User: What chemical problem does this site on a bacterial uracil-DNA glycosylase-like domain-containing protein pose for a nanobody?

Target: MRTLPDHLRKGMKLVIGGCNPSVSSVRVGHYYAGRGNEFWPILYESGVVPEPFDYHDDRRVIEFGIGLTDLVKRPTKGVEELKREDFAEGRIVLSQKLEEFAPHVVAFNGKLTYEQFAQRRCKYGIQKELLYGARVYVLPSTSGANNKFKNEKLLHFRKLAKLVAKVEKTREVQAN

Starting nanobody: EVQLVESGGGLVQAGGSLRLSCVASGIIEKNVMRAWYRQPPGNERDWVATIDDDDTDYADSVKGRFTVSRDNAKNTLYLQMNSLEPEDTATYYCWDSWDGIWGQGTLVTVSS

Here is the predicted structure of the unmutated complex.
């Protein structure tokens, strides 16, 4: 089954996990390449990345300590096509990746993504519980199905950028 | 085991109103994202409306005419459909994000 590869390395400052790739993103071969998806503009506008990227640049985020993955690797037109088995397999596989790569912050793109991963209800924002030592942030989804409320999405991505910076600063102090 | 059952469909003239219900049975999680979809005859299933906690969202084609709501005490999701048009003719399905399940659907036919 053709899908998007993970962009992961050990000790990254941030890993962003989506629910699953869209069929259009897989056809193009890049993360968040769907028509109308606001991910890349918001990622720059919020300060999570220092340069304006589009989906062609998705592999380049690793240069800034940012990884990309998905909870479910099976592509669909929308999340409503995913089945219980997809989420069950995804929980196991993603848990193994997060334990192995040990990112400092994990951001879930979409409340559904985190709730399916953790099997727990949540609100947007910083979560109380750590995930293999990582701080956890739950973002509003950037998928095309819900493109209104861009300002609310941007606010959360800005808070994520601040969290990542804070976590990195704390780790620098402790290492010294 | 969680099951979703839609009801309230039927035949209605253009300009009319219908209220669809989706009753969830079994052990359910409350306030999770739930949605209405519809499948017009011979076409793919289209998104109509979503409710997640108290946040609602709608497809452009139904904004201002349709309202999604829920009653957690009755484990019921609602779709109030006003100012119905023939293009609203479809089988309407509810979907639950927690369990990843669909109801069986309820047919709405809007005549001119």
């Amino acid at each position: 089954m053709r899908t998007l590869p993970d962009h992961l390395r050990k000790g990254m400052k941030l890993v962003i996990g989506g629910c699953n790739p869209s069929v259009s993103s897989v056809r193009v071969g890049h993360y968040y390449a769907g028509r109308g998806n606001e991910f890349w503009p918001i990622l720059y506008e919020s300060g999570v990345v220092p340069e304006p990227f589009d989906y062609h640049d998705d592999r380049r985020v690793i240069e800034f300590g940012i990884g990309l993955t998905d909870l479910v690797k099976r592509p669909t037109k929308g999340v409503e096509e995913l089945k219980r088995e997809d989420f069950a397999e995804g929980r196991i596989v993603l848990s193994q990746k997060l334990e192995e790569f040990a990112p400092h912050v994990v951001a879930f793109n979409g409340k559904l993504t985190y709730e399916q991963f953790a099997q727990r209800r949540c609100k947007y924002g910083i979560q109380k519980e750590l995930l293999y030592g990582a701080r956890v942030y739950v973002l509003p989804s950037t998928s095309g199905a819900n493109n209104k409320f861009k300002n609310e999405k941007l606010l959360h991505f800005r808070k994520l950028a601040k969290l990542v910076a804070k976590v990195e600063k704390t780790r620098e102090v402790q290492a010294n | 085991e969680v099951q979703l059952v839609e009801s309230g469909g039927g035949l209605v003239q253009a300009g009319g109103s219908l209220r669809l219900s989706c009753v969830a049975s079994g052990i359910i999680e409350k306030n999770v994202m739930r949605a209405w979809y519809r499948q017009p005859p011979g076409n793919e299933r289209d998104w109509v409306a979503t409710i997640d906690d108290d946040d609602t969202d709608y497809a452009d084609s139904v904004k201002g005419r349709f309202t999604v709501s829920r009653d957690n005490a009755k484990n019921t999701l609602y779709l109030q459909m006003n100012s119905l048009e023939p293009e609203d003719t479809a089988t309407y399905y509810c979907w639950d994000s927690w369990d990843g399940i669909w109801g069986q659907g309820t047919l709405v036919t809007v005549s001119s």

Model: The site mixes charge with grease. The target presents basic residues such as K77, R84, K111 and R121, acidic E80 and E115, and nonpolar V79, L82, F87 and L112. A binder has to cover this surface while compensating any charged groups it takes out of water. Numbering runs sequentially along each chain and follows no antibody scheme. All structures and outcomes here are a model's predictions, plausible but not verified by measurement.

User: Which is predicted to bind more tightly, the N31->S + Y58->T mutant or the starting design?

Model: The starting design. Its N31, in CDR1, makes a backbone hydrogen bond to target R121, while Y58 in CDR2 has no lasting contact. The mutant has no reliable pose, so contacts cannot show which edit is responsible.

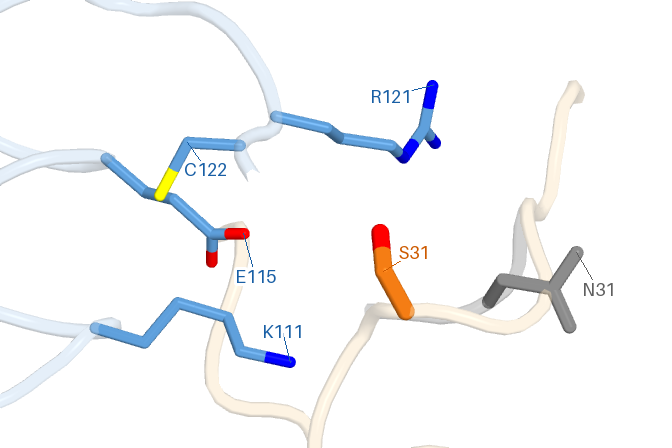
Binder edit N31->S, with the old side chain in gray, the new one in orange, and target K111, E115, R121 and C122 in blue. These views use one predicted model apiece and draw its polar contacts as dashes; the text follows the consensus of the predictions, so the two can differ.

User: How does E29->Q + D99->L alter recognition of the target?

Model: Predicted recognition worsens. Binder E29 in CDR1 only grazes target R121, but D99 in CDR3 forms a salt bridge with target R84. The mutant cannot be placed with confidence. Removing two acids beside basic residues may be the cost, though their shares cannot be separated.

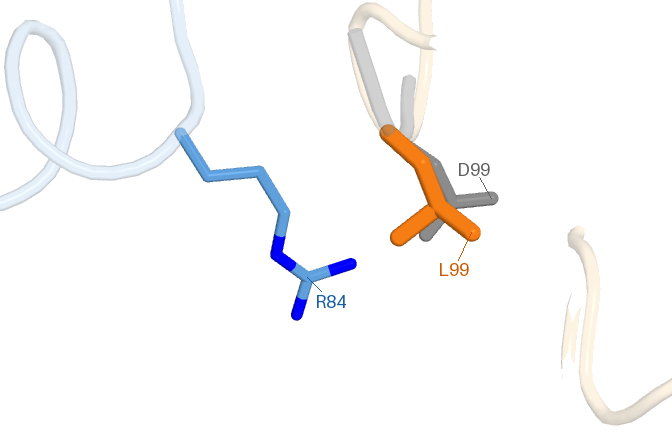
D99->L near target R84, with the mutant laid onto the earlier design's pose.

User: Is the S97->Q mutant a stronger binder?

Model: No, it is predicted to be weaker. Binder S97 in CDR3 rests against target L112 and makes a backbone hydrogen bond to target Q116. With glutamine no convincing pose emerges, perhaps because the longer side chain lacks room.

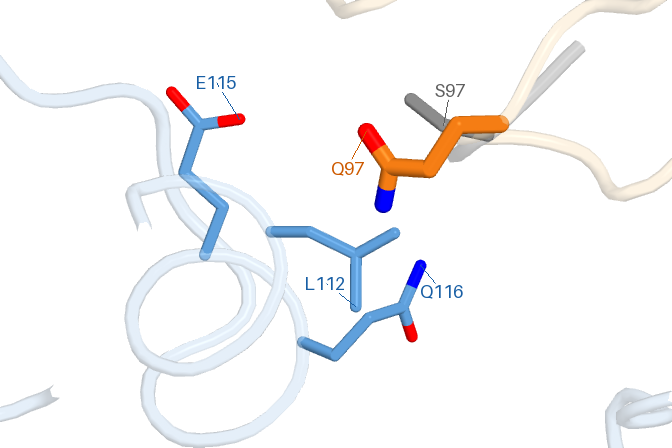
S97->Q with target L112, E115 and Q116.

User: Does K30->T + G100->K make a better or a worse binder?

Model: A worse one, by prediction. Binder K30 in CDR1 makes a backbone hydrogen bond to target R121, and G100 in CDR3 just brushes target L82. The mutant's placement is uncertain. A lysine near target R84 could be repelled, but either edit may be at fault.

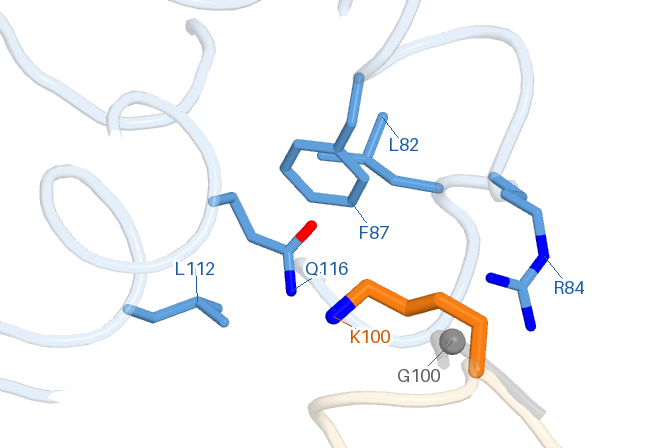
G100->K with target L82, R84, F87, L112 and Q116.

User: Explain what S97->E does to binding.

Model: It impairs predicted binding, so the starting design remains the best design so far. Serine's contacts with target L112 and Q116 give way to an unresolved pose. Glutamate and glutamine are similar in size and both do worse, which suggests that charge alone is not the trouble.

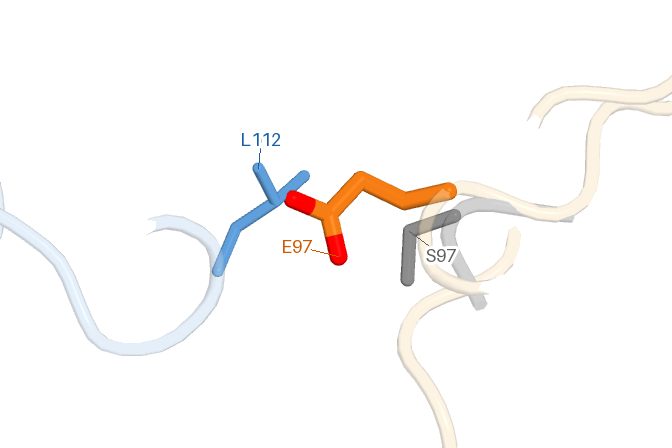
S97->E near target L112, with the mutant laid onto the earlier design's pose.

User: Compare G100->M with the best design so far. Which binds more tightly?

Model: The mutant, by a large predicted margin, and the edit is carried forward. Where glycine hardly reaches target L82, methionine lies against target L82, R84 and F87. Its flexible, nonpolar side chain probably fills a vacant hydrophobic patch, outweighing the loss of binder K30's backbone hydrogen bond to target R121.

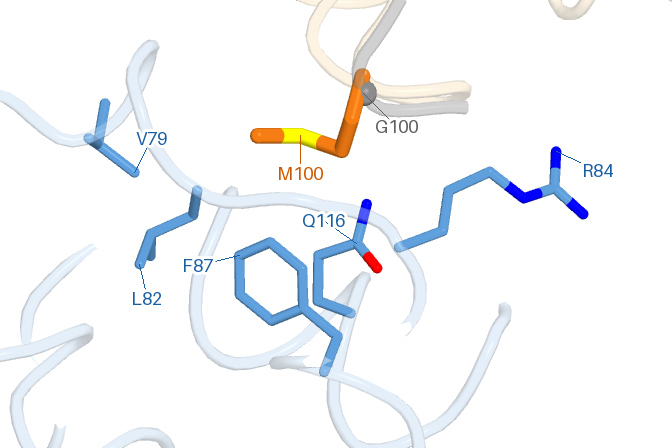
G100->M with target V79, L82, R84, F87 and Q116.

User: How does D57->N change the way the binder recognises the target?

Model: Modelled recognition improves, and the edit is kept. Binder D57 in CDR2 only skims target A145, N146 and K148, whereas asparagine sits against target N147 and hydrogen bonds to its backbone. The amide can donate a hydrogen bond, as aspartate cannot, which may explain the gain. Binder Y58 also gains a backbone hydrogen bond to target N147, and binder D52 and D55 gain salt bridges to target R121 and K148, respectively.

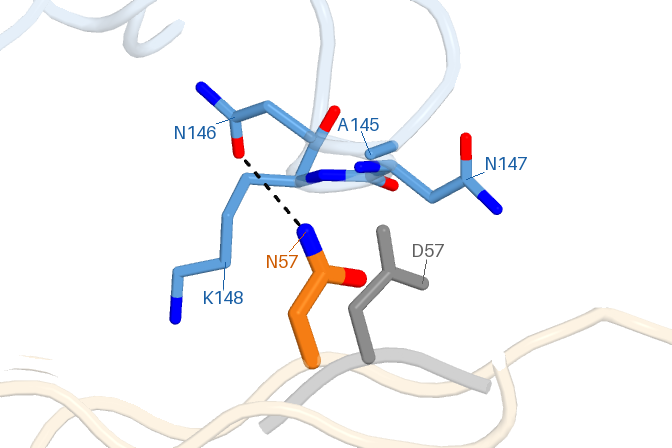
D57->N with target A145, N146, N147 and K148.

User: Does M100->F give a stronger binder?

Model: No, it is expected to be weaker, so methionine stays. Both side chains touch target L82, K83 and F87. The ring gives up target R84 and reaches L112 and Q116, while binder M33 replaces binder S97 against target L112. A rigid ring may fit less comfortably and shift its neighbours.

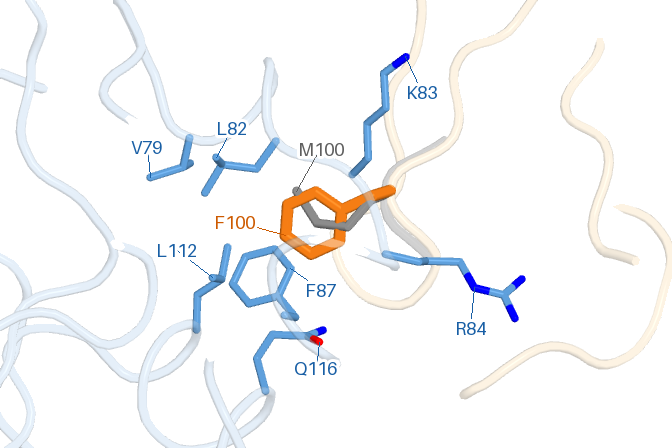
M100->F with target residues including L82, K83, F87, L112 and Q116.

User: Is the binder better or worse with D52->E?

Model: Neither; it is predicted to stay comparable, and the edit is not kept. Binder D52 in CDR2 forms salt bridges with target K111 and R121. The longer glutamate merely leans on K111 and comes near the like charge of target E115. Gains elsewhere may compensate: binder K30 recovers its backbone hydrogen bond to target R121, and binder W98 meets E115.

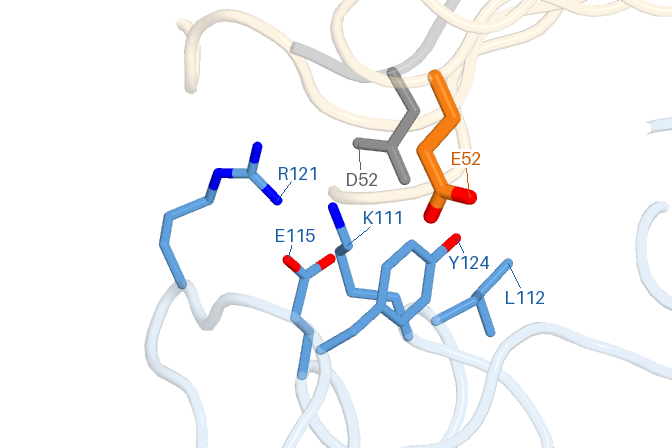
D52->E with target K111, L112, E115, R121 and Y124.

User: What does K30->Q + S97->G do to binding?

Model: It enhances predicted binding, and both edits join the best design so far. Binder position 30 scarcely touches target R121 before or after. Glycine at 97 keeps the backbone hydrogen bond to target Q116 but leaves target L112, and binder M100 shifts from target L82 onto L112 and Q116. Removing the serine side chain may make room for methionine, although neither edit is tested alone.

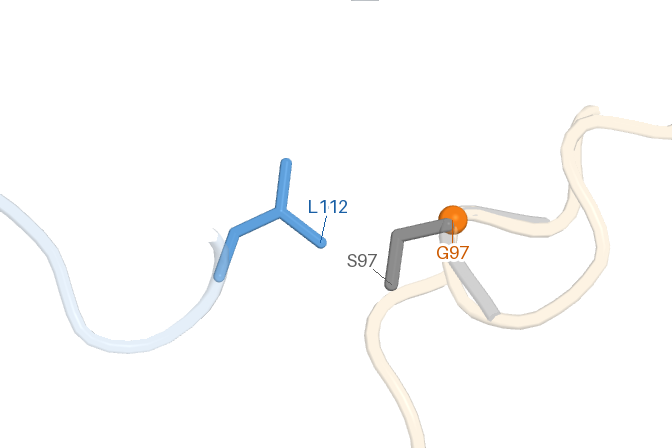
S97->G with target L112.

User: Which binds more tightly, the N57->D mutant or the best design so far?

Model: The best design so far, according to the prediction. Its N57 lies against target N146, which aspartate hardly reaches, and the mutant also loses the contact between binder W47 and target A145. This reversal supports the idea that the target loop prefers a neutral amide here to an acid.

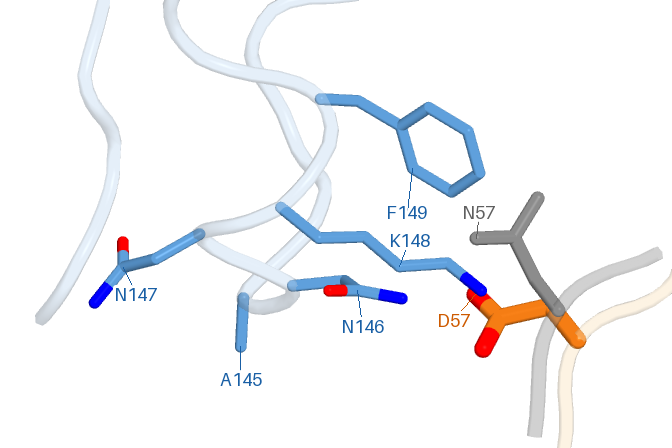
N57->D with target A145, N146, N147, K148 and F149.

User: How does V32->P affect recognition?

Model: Computed recognition worsens, so valine stays. Binder V32 in CDR1 presses against target R121, and proline nearly loses that contact. Binder W98 gains target E115 and binder M100 gains target L82, but these do not make up for it. Proline's constrained backbone may reshape the loop.

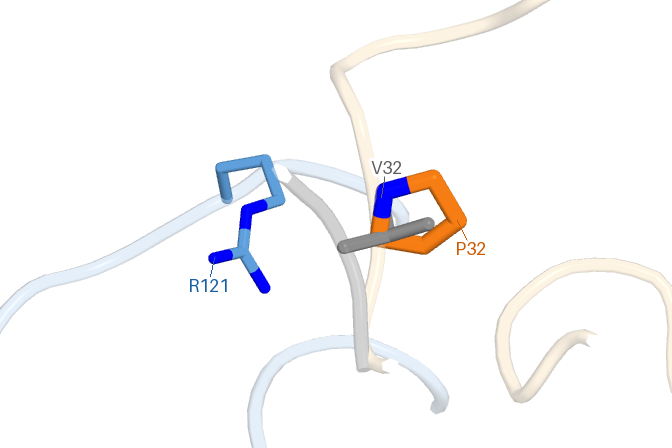
V32->P with target R121.

User: Is the M100->V mutant a stronger binder?

Model: No, it is predicted to bind about as well, and methionine is retained. Valine keeps target K83 and F87 and trades L112 and Q116 for R84. Binder D99 gains a backbone hydrogen bond to target R84 and binder W98 meets target E115, while binder D52 loses its salt bridge to target R121. A smaller aliphatic side chain apparently serves this patch too.

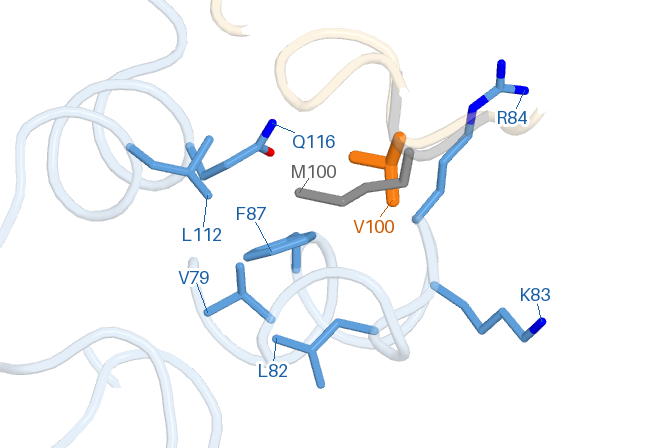
M100->V with target residues including K83, R84, F87, L112 and Q116.

User: Assess whether N57->A + W95->F makes a better or a worse binder.

Model: A worse binder in the model, and neither edit is kept. Alanine loses asparagine's contact with target N146, while either ring at CDR3 position 95 rests on target E80. Binder M100 moves from target L112 and Q116 to E80 and L82, binder E29 leaves target R121, and binder D53 gains a salt bridge to target K123. Losing asparagine is a plausible cause, but the smaller ring could also contribute.

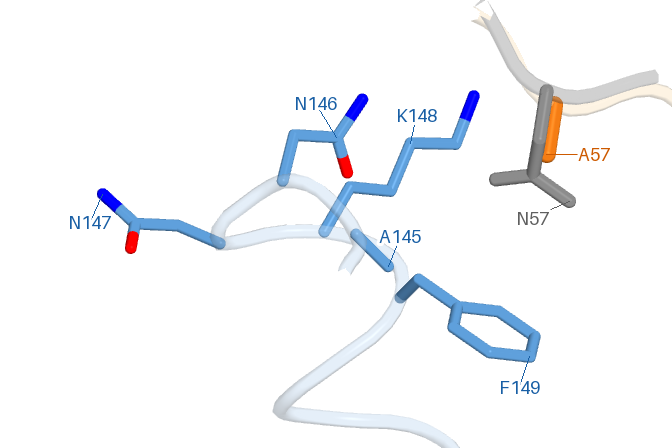
N57->A with target A145, N146, N147, K148 and F149.

User: Explain the effect of G97->Y on binding.

Model: It greatly impairs predicted binding, so glycine stays. Tyrosine keeps the backbone hydrogen bond to target Q116, lies against target V79, L112 and Q116, and hydrogen bonds to the backbone of L112. However, binder M100 loses L112 and Q116 and returns to target L82, and binder E29 leaves target R121. Tyrosine seems to win its contacts by taking space that methionine uses better.

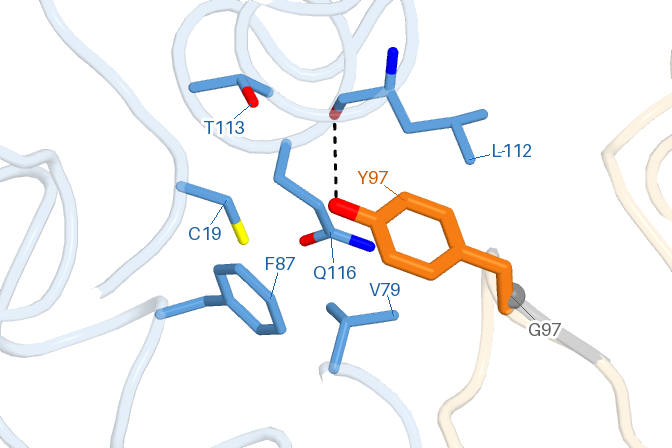
G97->Y with target residues including V79, F87, L112 and Q116.

User: Which design is best overall?

Model: The one carrying K30->Q + D57->N + S97->G + G100->M. It is predicted to be far better than the start, with a confidently modelled interface.

Final nanobody: EVQLVESGGGLVQAGGSLRLSCVASGIIEQNVMRAWYRQPPGNERDWVATIDDDDTNYADSVKGRFTVSRDNAKNTLYLQMNSLEPEDTATYYCWDGWDMIWGQGTLVTVSS

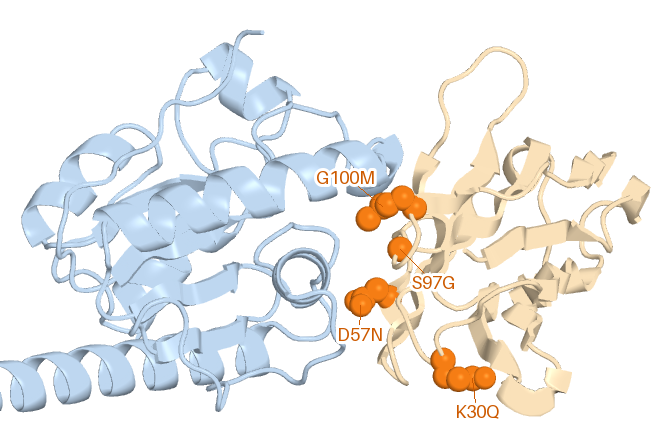
The whole final complex, with the target in pale blue, the binder in pale orange and side chains that differ from the start as orange spheres.

User: What does this target want from a binder?

Model: The predictions favor an aliphatic side chain at binder position 100, methionine or valine, against the patch around target F87. They favor a very small residue at 97, whose backbone bonds to target Q116, and asparagine at 57 beside target N146 and N147.

Around these, binder V32 rests on target R121, and binder D52 and D53 pair with target K111 and R121, though glutamate is tolerated at 52. Binder Y37, W95 and W102 surround target E80, binder W98 lies along target Q119 to R121, and binder E1 and E44 pair with target R84 and K77, but no mutant isolates these aromatic or framework contacts.

The predictions argue against larger side chains at 97, phenylalanine at 100, aspartate at 57 and proline at 32. Lysine at 100 and loss of the acid at 99 are also suspect, though each is seen only alongside another edit. Added contacts appear to help only when they leave neighbouring residues room to fit.